Side-chain chemistry of a nanobody against the copper chaperone PCu(A)C

How can a binder grip a surface that mixes small and hydrophobic side chains with negatively charged glutamates? At this site, made of strands and an adjoining loop, any charge or backbone group that is shielded from water needs a replacement partner. The target is the copper chaperone PCu(A)C from unclassified Nitrosomonadales, possibly one domain of it, and the binder is a nanobody of 124 residues.

Target: MIKPYQSGPHKFGWLLLALLLSTGVHADGIQVDGAWARAVPGRDSANVFMFITSVQDATLVGASSPAAKAVELRTMTHKGSMMTTHGVESVSLPANKRVDMTSIHGYHLALTGLSAPLQAGATVPLTLNVETAGKQNIKVDVRAEVRPAKK

Starting nanobody: QVQLVESGGGLVQAGGSLRLSCAASRRTDSISSMAWFRQAPGKEREFVAKIRWRIGITTYGDSVKGRFTISRDKGKNTVYLQMDSLKPEDTAVYYCAARKAYFSSTDPSTFDYWGQGTQVTVSS

Co-folded model of the target and the binder:
């Protein structure tokens, strides 16, 4: 007795088609997560923190926000026991590395000349400018969640 | 730490051209951008033009757009301002400036290094 032949090419065809749809769009390969902001007490400034991952080698070359007169790229470095803060020209985004910009003691963004006080629970809109290895310039819109001021 | 020296200023008739140069005394590998500002008597310092040092992107003030061109020669650590179709209202002291950090604004307070300035006078 011959068993019924079951042809199921749809499952293989569907799976193969899904694999073929995995071709990358390199220009859109920037992910931002964990974005938040905190006002600096007694000032019209705030810091913005996030993680950035790029699927290709890229560089964060700038940022802007309608909420502030200026956005600066900053870092803080240790030299022995001393901590120094300074501005930087850009931030490197090596391919597939989740770049940590979540600490005042590392790379972060500074907003100065805030147009209004930041309210905890609101969001701060930013636009990141990213240059890819192929010299494409990508704008990435970010909404940073405002956290309560420390103490 | 970086010394900026402007040259190329002078007296020119309206409709004429001048080329300003600004040479940096040291390597500019830590410089984010270089810019030109100007100050006319009784006025605040005005942004003229900026160039991102590494990537070459330019930005112009509205009053000079289409008439002035900023450029750089990285090998000479020099920035240039080509000024064409000059008007009497372009009369000012022109300052070269540089900054190490990225800023989204062109406010003069964001610039770390300044030249002493060069006079440009445009007669009618």
């Amino acid at each position: 007795m011959i068993k019924p032949y079951q042809s199921g090419p749809h499952k293989f065809g569907w799976l193969l088609l899904a694999l073929l749809l995995s071709t990358g769009v390199h220009a859109d390969g920037i992910q931002v997560d964990g974005a938040w902001a905190r006002a600096v007490p007694g000032r019209d400034s705030a810091n913005v923190f996030m993680f950035i991952t790029s699927v290709q080698d890229a560089t964060l070359v700038g940022a802007s926000s309608p909420a502030a007169k200026a956005v600066e790229l900053r870092t803080m470095t240790h030299k022995g026991s001393m901590m120094t803060t300074h501005g930087v020209e850009s931030v490197s985004l090596p391919a597939n590395k989740r770049v940590d910009m979540t600490s005042i003691h590392g790379y972060h963004l500074a907003l100065t000349g805030l147009s209004a006080p930041l309210q905890a629970g609101a969001t701060v809109p930013l636009t990141l400018n990213v240059e890819t290895a192929g010299k494409q310039n990508i704008k990435v819109d970010v909404r940073a969640e405002v956290r309560p001021a420390k103490k | 730490q970086v010394q900026l020296v402007e040259s190329g200023g002078g007296l020119v008739q309206a409709g004429g051209s001048l080329r300003l140069s600004c040479a940096a005394s040291r390597r500019t590998d830590s410089i984010s951008s270089m810019a030109w500002f100007r100050q006319a008597p009784g006025k605040e310092r005005e942004f003229v033009a900026k160039i991102r040092w590494r990537i070459g992107i330019t930005t112009y003030g509205d009053s000079v757009k289409g008439r002035f061109t900023i450029s750089r020669d990285k090998g000479k650590n020099t920035v240039y301002l080509q000024m064409d179709s000059l008007k009497p209202e372009d009369t000012a002291v022109y300052y070269c400036a540089a900054r190490k950090a990225y800023f989204s604004s062109t406010d003069p307070s964001t610039f770390d290094y300044w030249g002493q300035g060069t006079q440009v006078t445009v007669s009618s």

All structures and binding effects described here are predicted rather than measured. Residues are numbered sequentially along each chain, not by an antibody scheme. Every substitution is in the binder, and each trial is compared with the parent, the best design so far. Of the binder's recognition loops, CDR1 holds positions 32 and 33, CDR2 holds 52 to 57, and CDR3 holds 101 to 105.

Trial 1. Problem: What do S33Q, I55R and F103N do to the starting design? Solution: The variant comes out far ahead in the prediction and becomes the parent. Ile55 only grazed target Glu131, whereas Arg55 forms a salt bridge with it and rests against target Val61. Asn103 trades phenylalanine's packing against target Glu72 for faint contacts, and position 33 has no steady contact either way. The binder's Ser32 shifts from packing against target Glu89 to hydrogen bonding with it. The new charge pair plausibly helps, but no substitution is isolated.

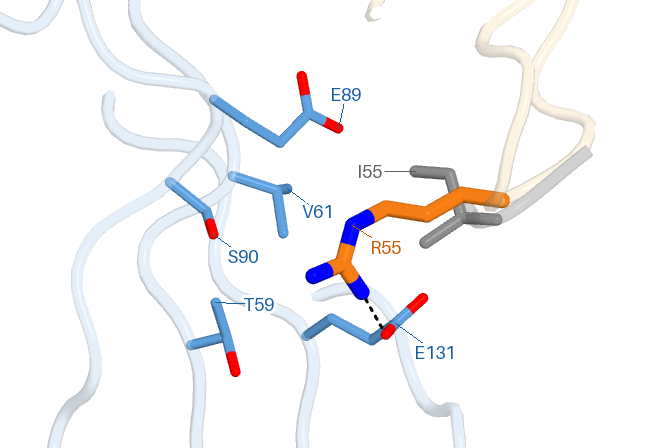
I55R is shown near target Val61, Glu89 and Glu131, with the old side chain gray, the new one orange and target residues blue. Here and below, any dashes link polar atoms that lie close in one sampled model; only those that persist from model to model count as bonds in the text.

Trial 2. Problem: How does S104R fare? Solution: It is predicted to be severely damaging, and the parent stays. Ser104 lies against target Val71 and hydrogen bonds to its backbone, including a bond between the two main chains. With arginine, no reliable binding arrangement emerges. Such close backbone pairing probably leaves little room for a long side chain.

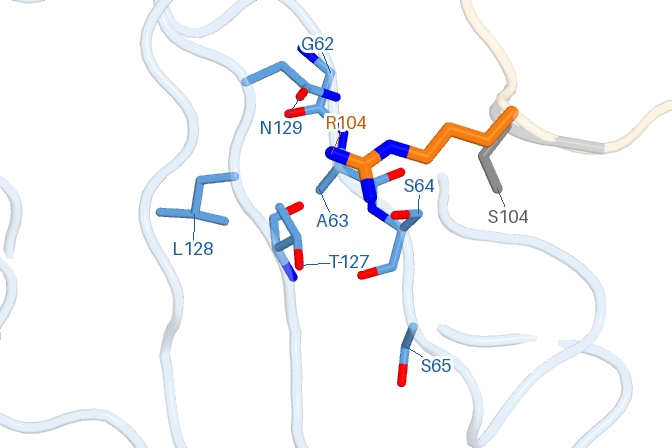
S104R is laid onto the parent's pose near target Gly62, Ala63 and Ser64.

Trial 3. Problem: What follows from R52L? Solution: Predicted binding weakens greatly, so leucine is dropped. Arg52 hydrogen bonds to the backbone of target Val61 and Glu89 and forms a salt bridge with Glu89. Leucine's hydrocarbon side chain can do neither, which likely explains why the variant cannot be placed with confidence.

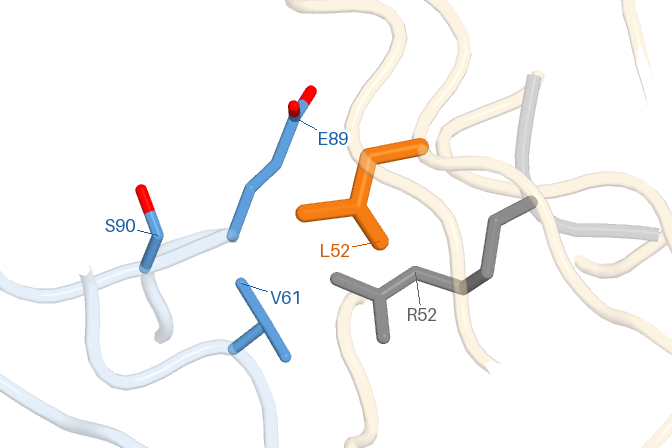
R52L is shown beside target Val61, Glu89 and Ser90.

Trial 4. Problem: How do S32T, R52P and Y102S compare with the parent? Solution: They come out far behind in the prediction and are discarded. The parent's Tyr102 sits against target Gly62, Leu73 and Glu89, hydrogen bonds to the Ala63 backbone and pairs its main chain with Val88. Serine lacks that reach, and proline removes Arg52's hydrogen bond donors. Threonine keeps the kind of hydroxyl that Ser32 offers target Glu89. The modelled complex is unreliable, and the blame cannot be divided.

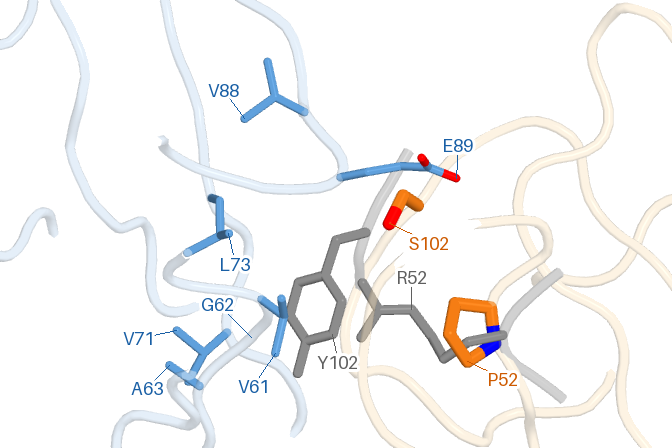
Y102S and R52P are shown near target Val61, Ala63, Val88 and Glu89.

Trial 5. Problem: What is the effect of S32G, R55W and I57K? Solution: The combination is predicted to strengthen binding and becomes the parent. Trp55 gives up arginine's salt bridge to target Glu131 but spreads across Val61, Glu89 and Ser90. Gly32 loses the hydrogen bond to target Glu89, and the binder's Arg52 loses its salt bridge there. Lys57 has no steady contact, where isoleucine brushed target Asn137. Broad aromatic packing may outweigh the lost polar contacts, though this trial cannot establish that.

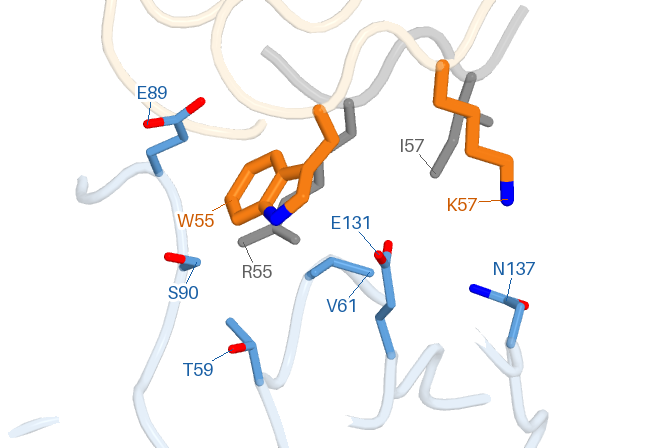
R55W and I57K are shown near target Val61, Glu89, Ser90 and Asn137.

Trial 6. Problem: Where do G32L, Y102D and S104G leave the design? Solution: It falls far behind in the prediction, and the parent is kept. Aspartate replaces the well-embedded Tyr102 ring with a negative charge near target Glu89. Glycine strips away the side chain of Ser104, which fits against target Ser64 and Val71, while leucine adds bulk where Gly32 skims Glu89. Any of these could account for the uncertain docking.

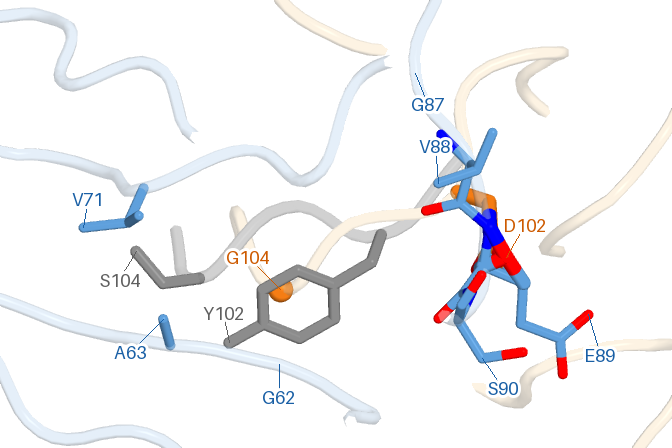
Y102D and S104G are shown near target Ala63, Val71, Val88 and Glu89.

Trial 7. Problem: What happens with R52Y, W55R and N103W? Solution: They are predicted to be highly damaging and are not retained. No dependable complex is found. Tyrosine probably cannot reproduce Arg52's bonds to the target backbone, and arginine removes the Trp55 ring. Tryptophan also enlarges position 103, which only lightly meets target Ala70, Val71 and Glu72.

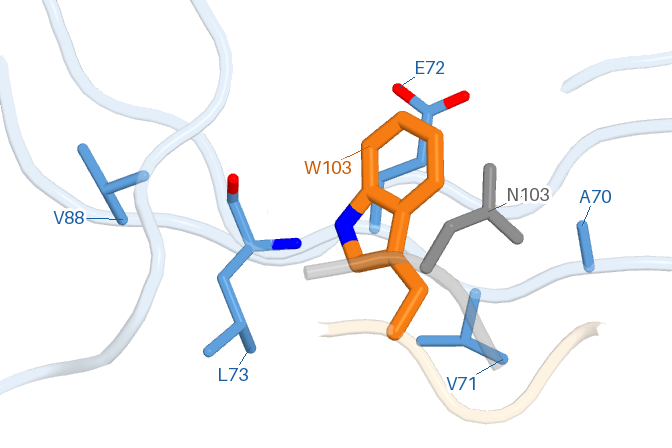
N103W is overlaid on the parent's pose near target Ala70, Val71 and Glu72.

Trial 8. Problem: What does W55R do alone? Solution: It is predicted to weaken binding sharply, so tryptophan stays. The ring's contact with target Val61, Glu89 and Ser90 is removed, and the binder's placement becomes doubtful. Yet Arg55 belonged to the confidently placed trial 1 design, which had Ser32 and Ile57. Arginine's value therefore seems to depend on its surroundings. Here it may miss the support of Ser32 or be repelled by nearby Lys57.

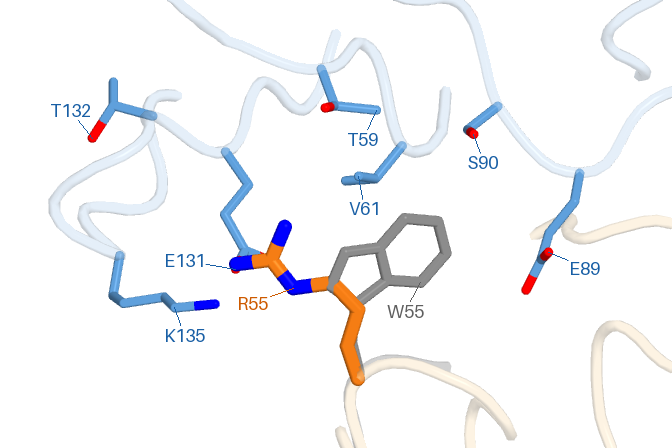
W55R is superimposed on the parent's pose near target Val61, Glu89, Ser90 and Glu131.

Trial 9. Problem: How does the design respond to W55K, Y102W and S105E? Solution: The prediction puts it far behind, leaving the parent unchanged. Lysine removes the Trp55 ring, as arginine did. Tryptophan at 102 remains aromatic but is wider and lacks tyrosine's hydroxyl, and glutamate adds charge where Ser105 rests on target Ala70. Without a trustworthy structure, their separate effects are unknown.

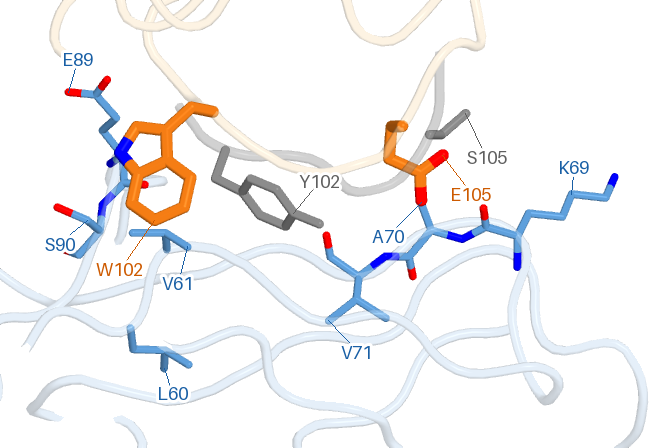
Y102W and S105E are laid onto the parent's pose near target Ala70, Val71 and Glu89.

Trial 10. Problem: What comes of N103S, S104N and S105G? Solution: Binding is predicted to weaken greatly, and the set is dropped. Although these changes look mild, no convincing complex results. Asparagine may crowd Ser104's place against target Ser64 and Val71, and glycine may loosen the loop where Ser105 meets Ala70. Asn103 has few contacts to lose.

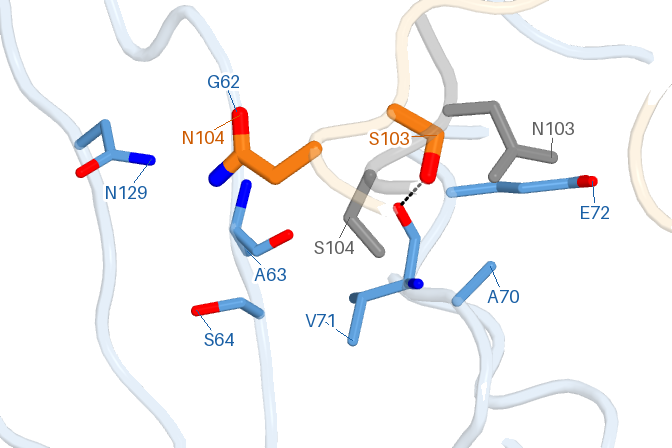
S104N and N103S are shown near target Ser64, Ala70, Val71 and Glu72.

Trial 11. Problem: What is the outcome of G32S, R52L and A101S? Solution: This variant comes out far behind in the prediction and is set aside, its orientation unresolved. Serine was present at 32 in earlier parents, while at 101 it adds a hydroxyl where alanine nestles against target Gly87 and Val88. R52L, already damaging alone in trial 3, is the likeliest cause. Since this parent lacks the Arg52 salt bridge, the lost backbone bonds may be what matters.

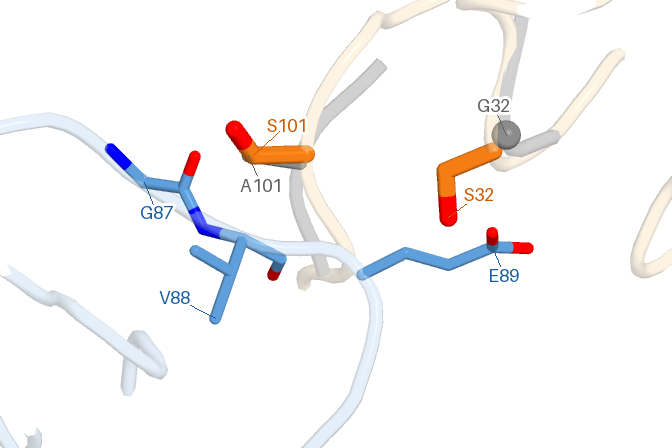
A101S and G32S are overlaid on the parent's pose near target Gly87, Val88 and Glu89.

Trial 12. Problem: How do N103F, S104K and S105L perform? Solution: They are predicted to be strongly damaging, so the parent stands. The model finds no secure fit. Phe103 was accommodated in the starting design, which points suspicion toward the enlarged serines. Lysine, like arginine in trial 2, may prevent close pairing with target Val71, and leucine may crowd Ala70.

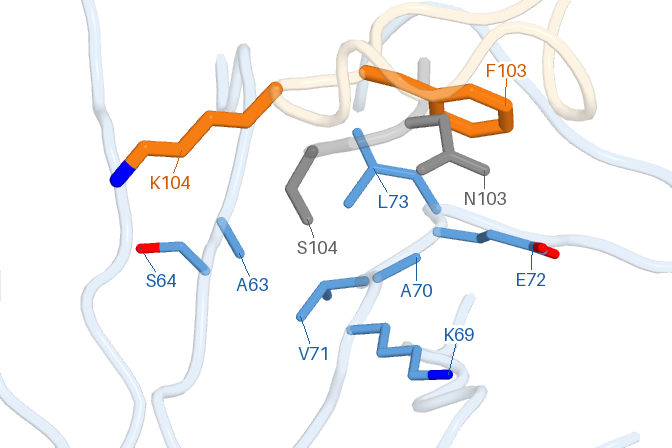
N103F and S104K are laid onto the parent's pose near target Ser64, Val71 and Glu72.

Trial 13. Problem: What does K57I change? Solution: It is predicted to be advantageous and gives a new parent. Lys57 had no steady partner, whereas the restored isoleucine lightly touches target Val61, Glu131 and Asn137. The binder's Tyr102 also gains packing against target Ala63. These small contacts explain the gain only partly, and removing an unpaired charge near Arg52 may contribute. Trial 5 thus probably advanced despite I57K.

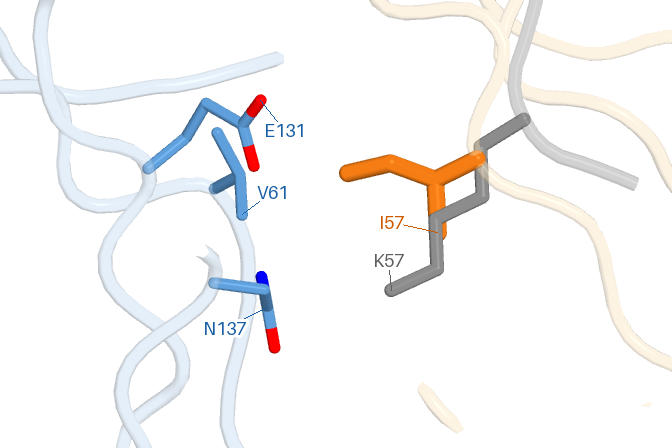
K57I is shown beside target Val61, Glu131 and Asn137.

Trial 14. Problem: What results from R52Y, Y102M and N103M? Solution: Predicted binding is much weaker, and none is carried forward. Arg52's bonds to the backbone of target Val61 and Glu89 are again at stake. Methionine at 102 is hydrophobic but offers neither a flat ring nor a hydroxyl. The complex is too uncertain to show what Met103 contributes.

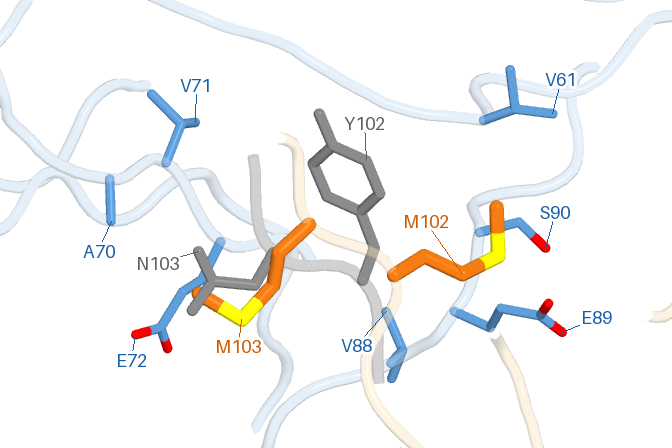
Y102M and N103M are superimposed on the parent's pose near target Val71, Glu72, Val88 and Glu89.

Trial 15. Problem: What do A101S, Y102G and S104Y bring about? Solution: They leave the design far behind in the prediction, and the parent remains. Glycine empties the space that Tyr102 fills beside target Gly62, Ala63 and Leu73. Tyrosine at 104 probably overfills the spot by target Val71, and Ser101 makes a small nonpolar contact more polar. No credible arrangement is available to separate these effects.

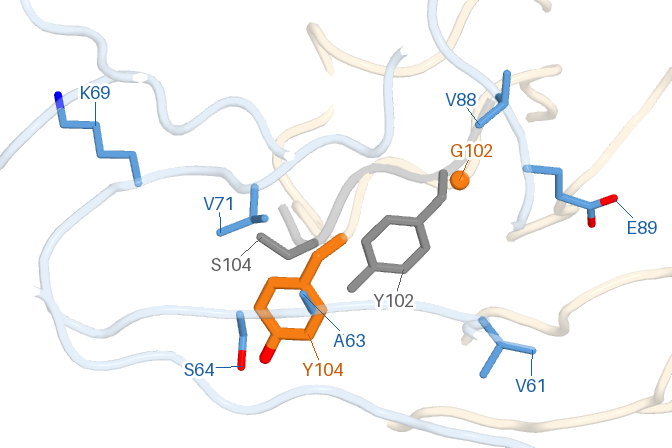
S104Y and Y102G are laid onto the parent's pose near target Ala63, Ser64, Val71 and Val88.

The best design overall comes from trial 13. It carries S32G, S33Q, I55W and F103N relative to the start, comes out far ahead of it in the prediction and has a confidently modelled interface.

Final nanobody: QVQLVESGGGLVQAGGSLRLSCAASRRTDSIGQMAWFRQAPGKEREFVAKIRWRWGITTYGDSVKGRFTISRDKGKNTVYLQMDSLKPEDTAVYYCAARKAYNSSTDPSTFDYWGQGTQVTVSS

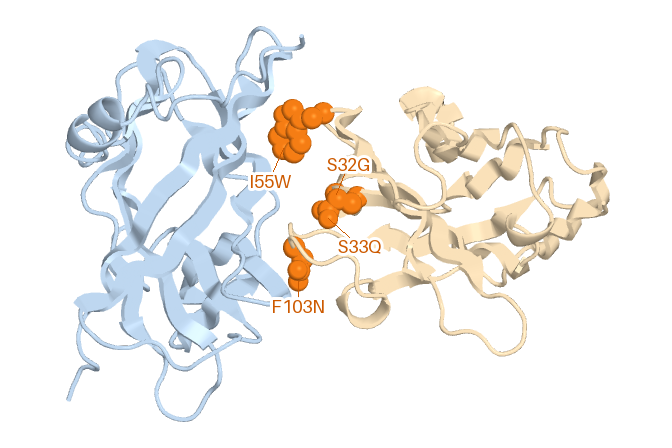
The final complex is shown with the target pale blue, the binder pale orange and side chains that differ from the start as orange spheres.

For this target, the predictions favor a binder that satisfies exposed backbone groups and covers the surface beside them. In CDR2, they favor Arg52 donating hydrogen bonds to the backbone of target Val61 and Glu89, the broad Trp55 ring over target Thr59, Val61, Glu89, Ser90 and Glu131, and isoleucine over lysine at 57.

In CDR3, they favor Tyr102 reaching target Ala63 and pairing with Val88, and a small Ser104 pairing with target Val71. Compact Ala101 and Ser105 flank these contacts, although they and Tyr102 were changed only in combinations, so the case for them is less direct. The predictions argue against replacing Arg52, enlarging Ser104, or adding positive charge simply because the site contains glutamates.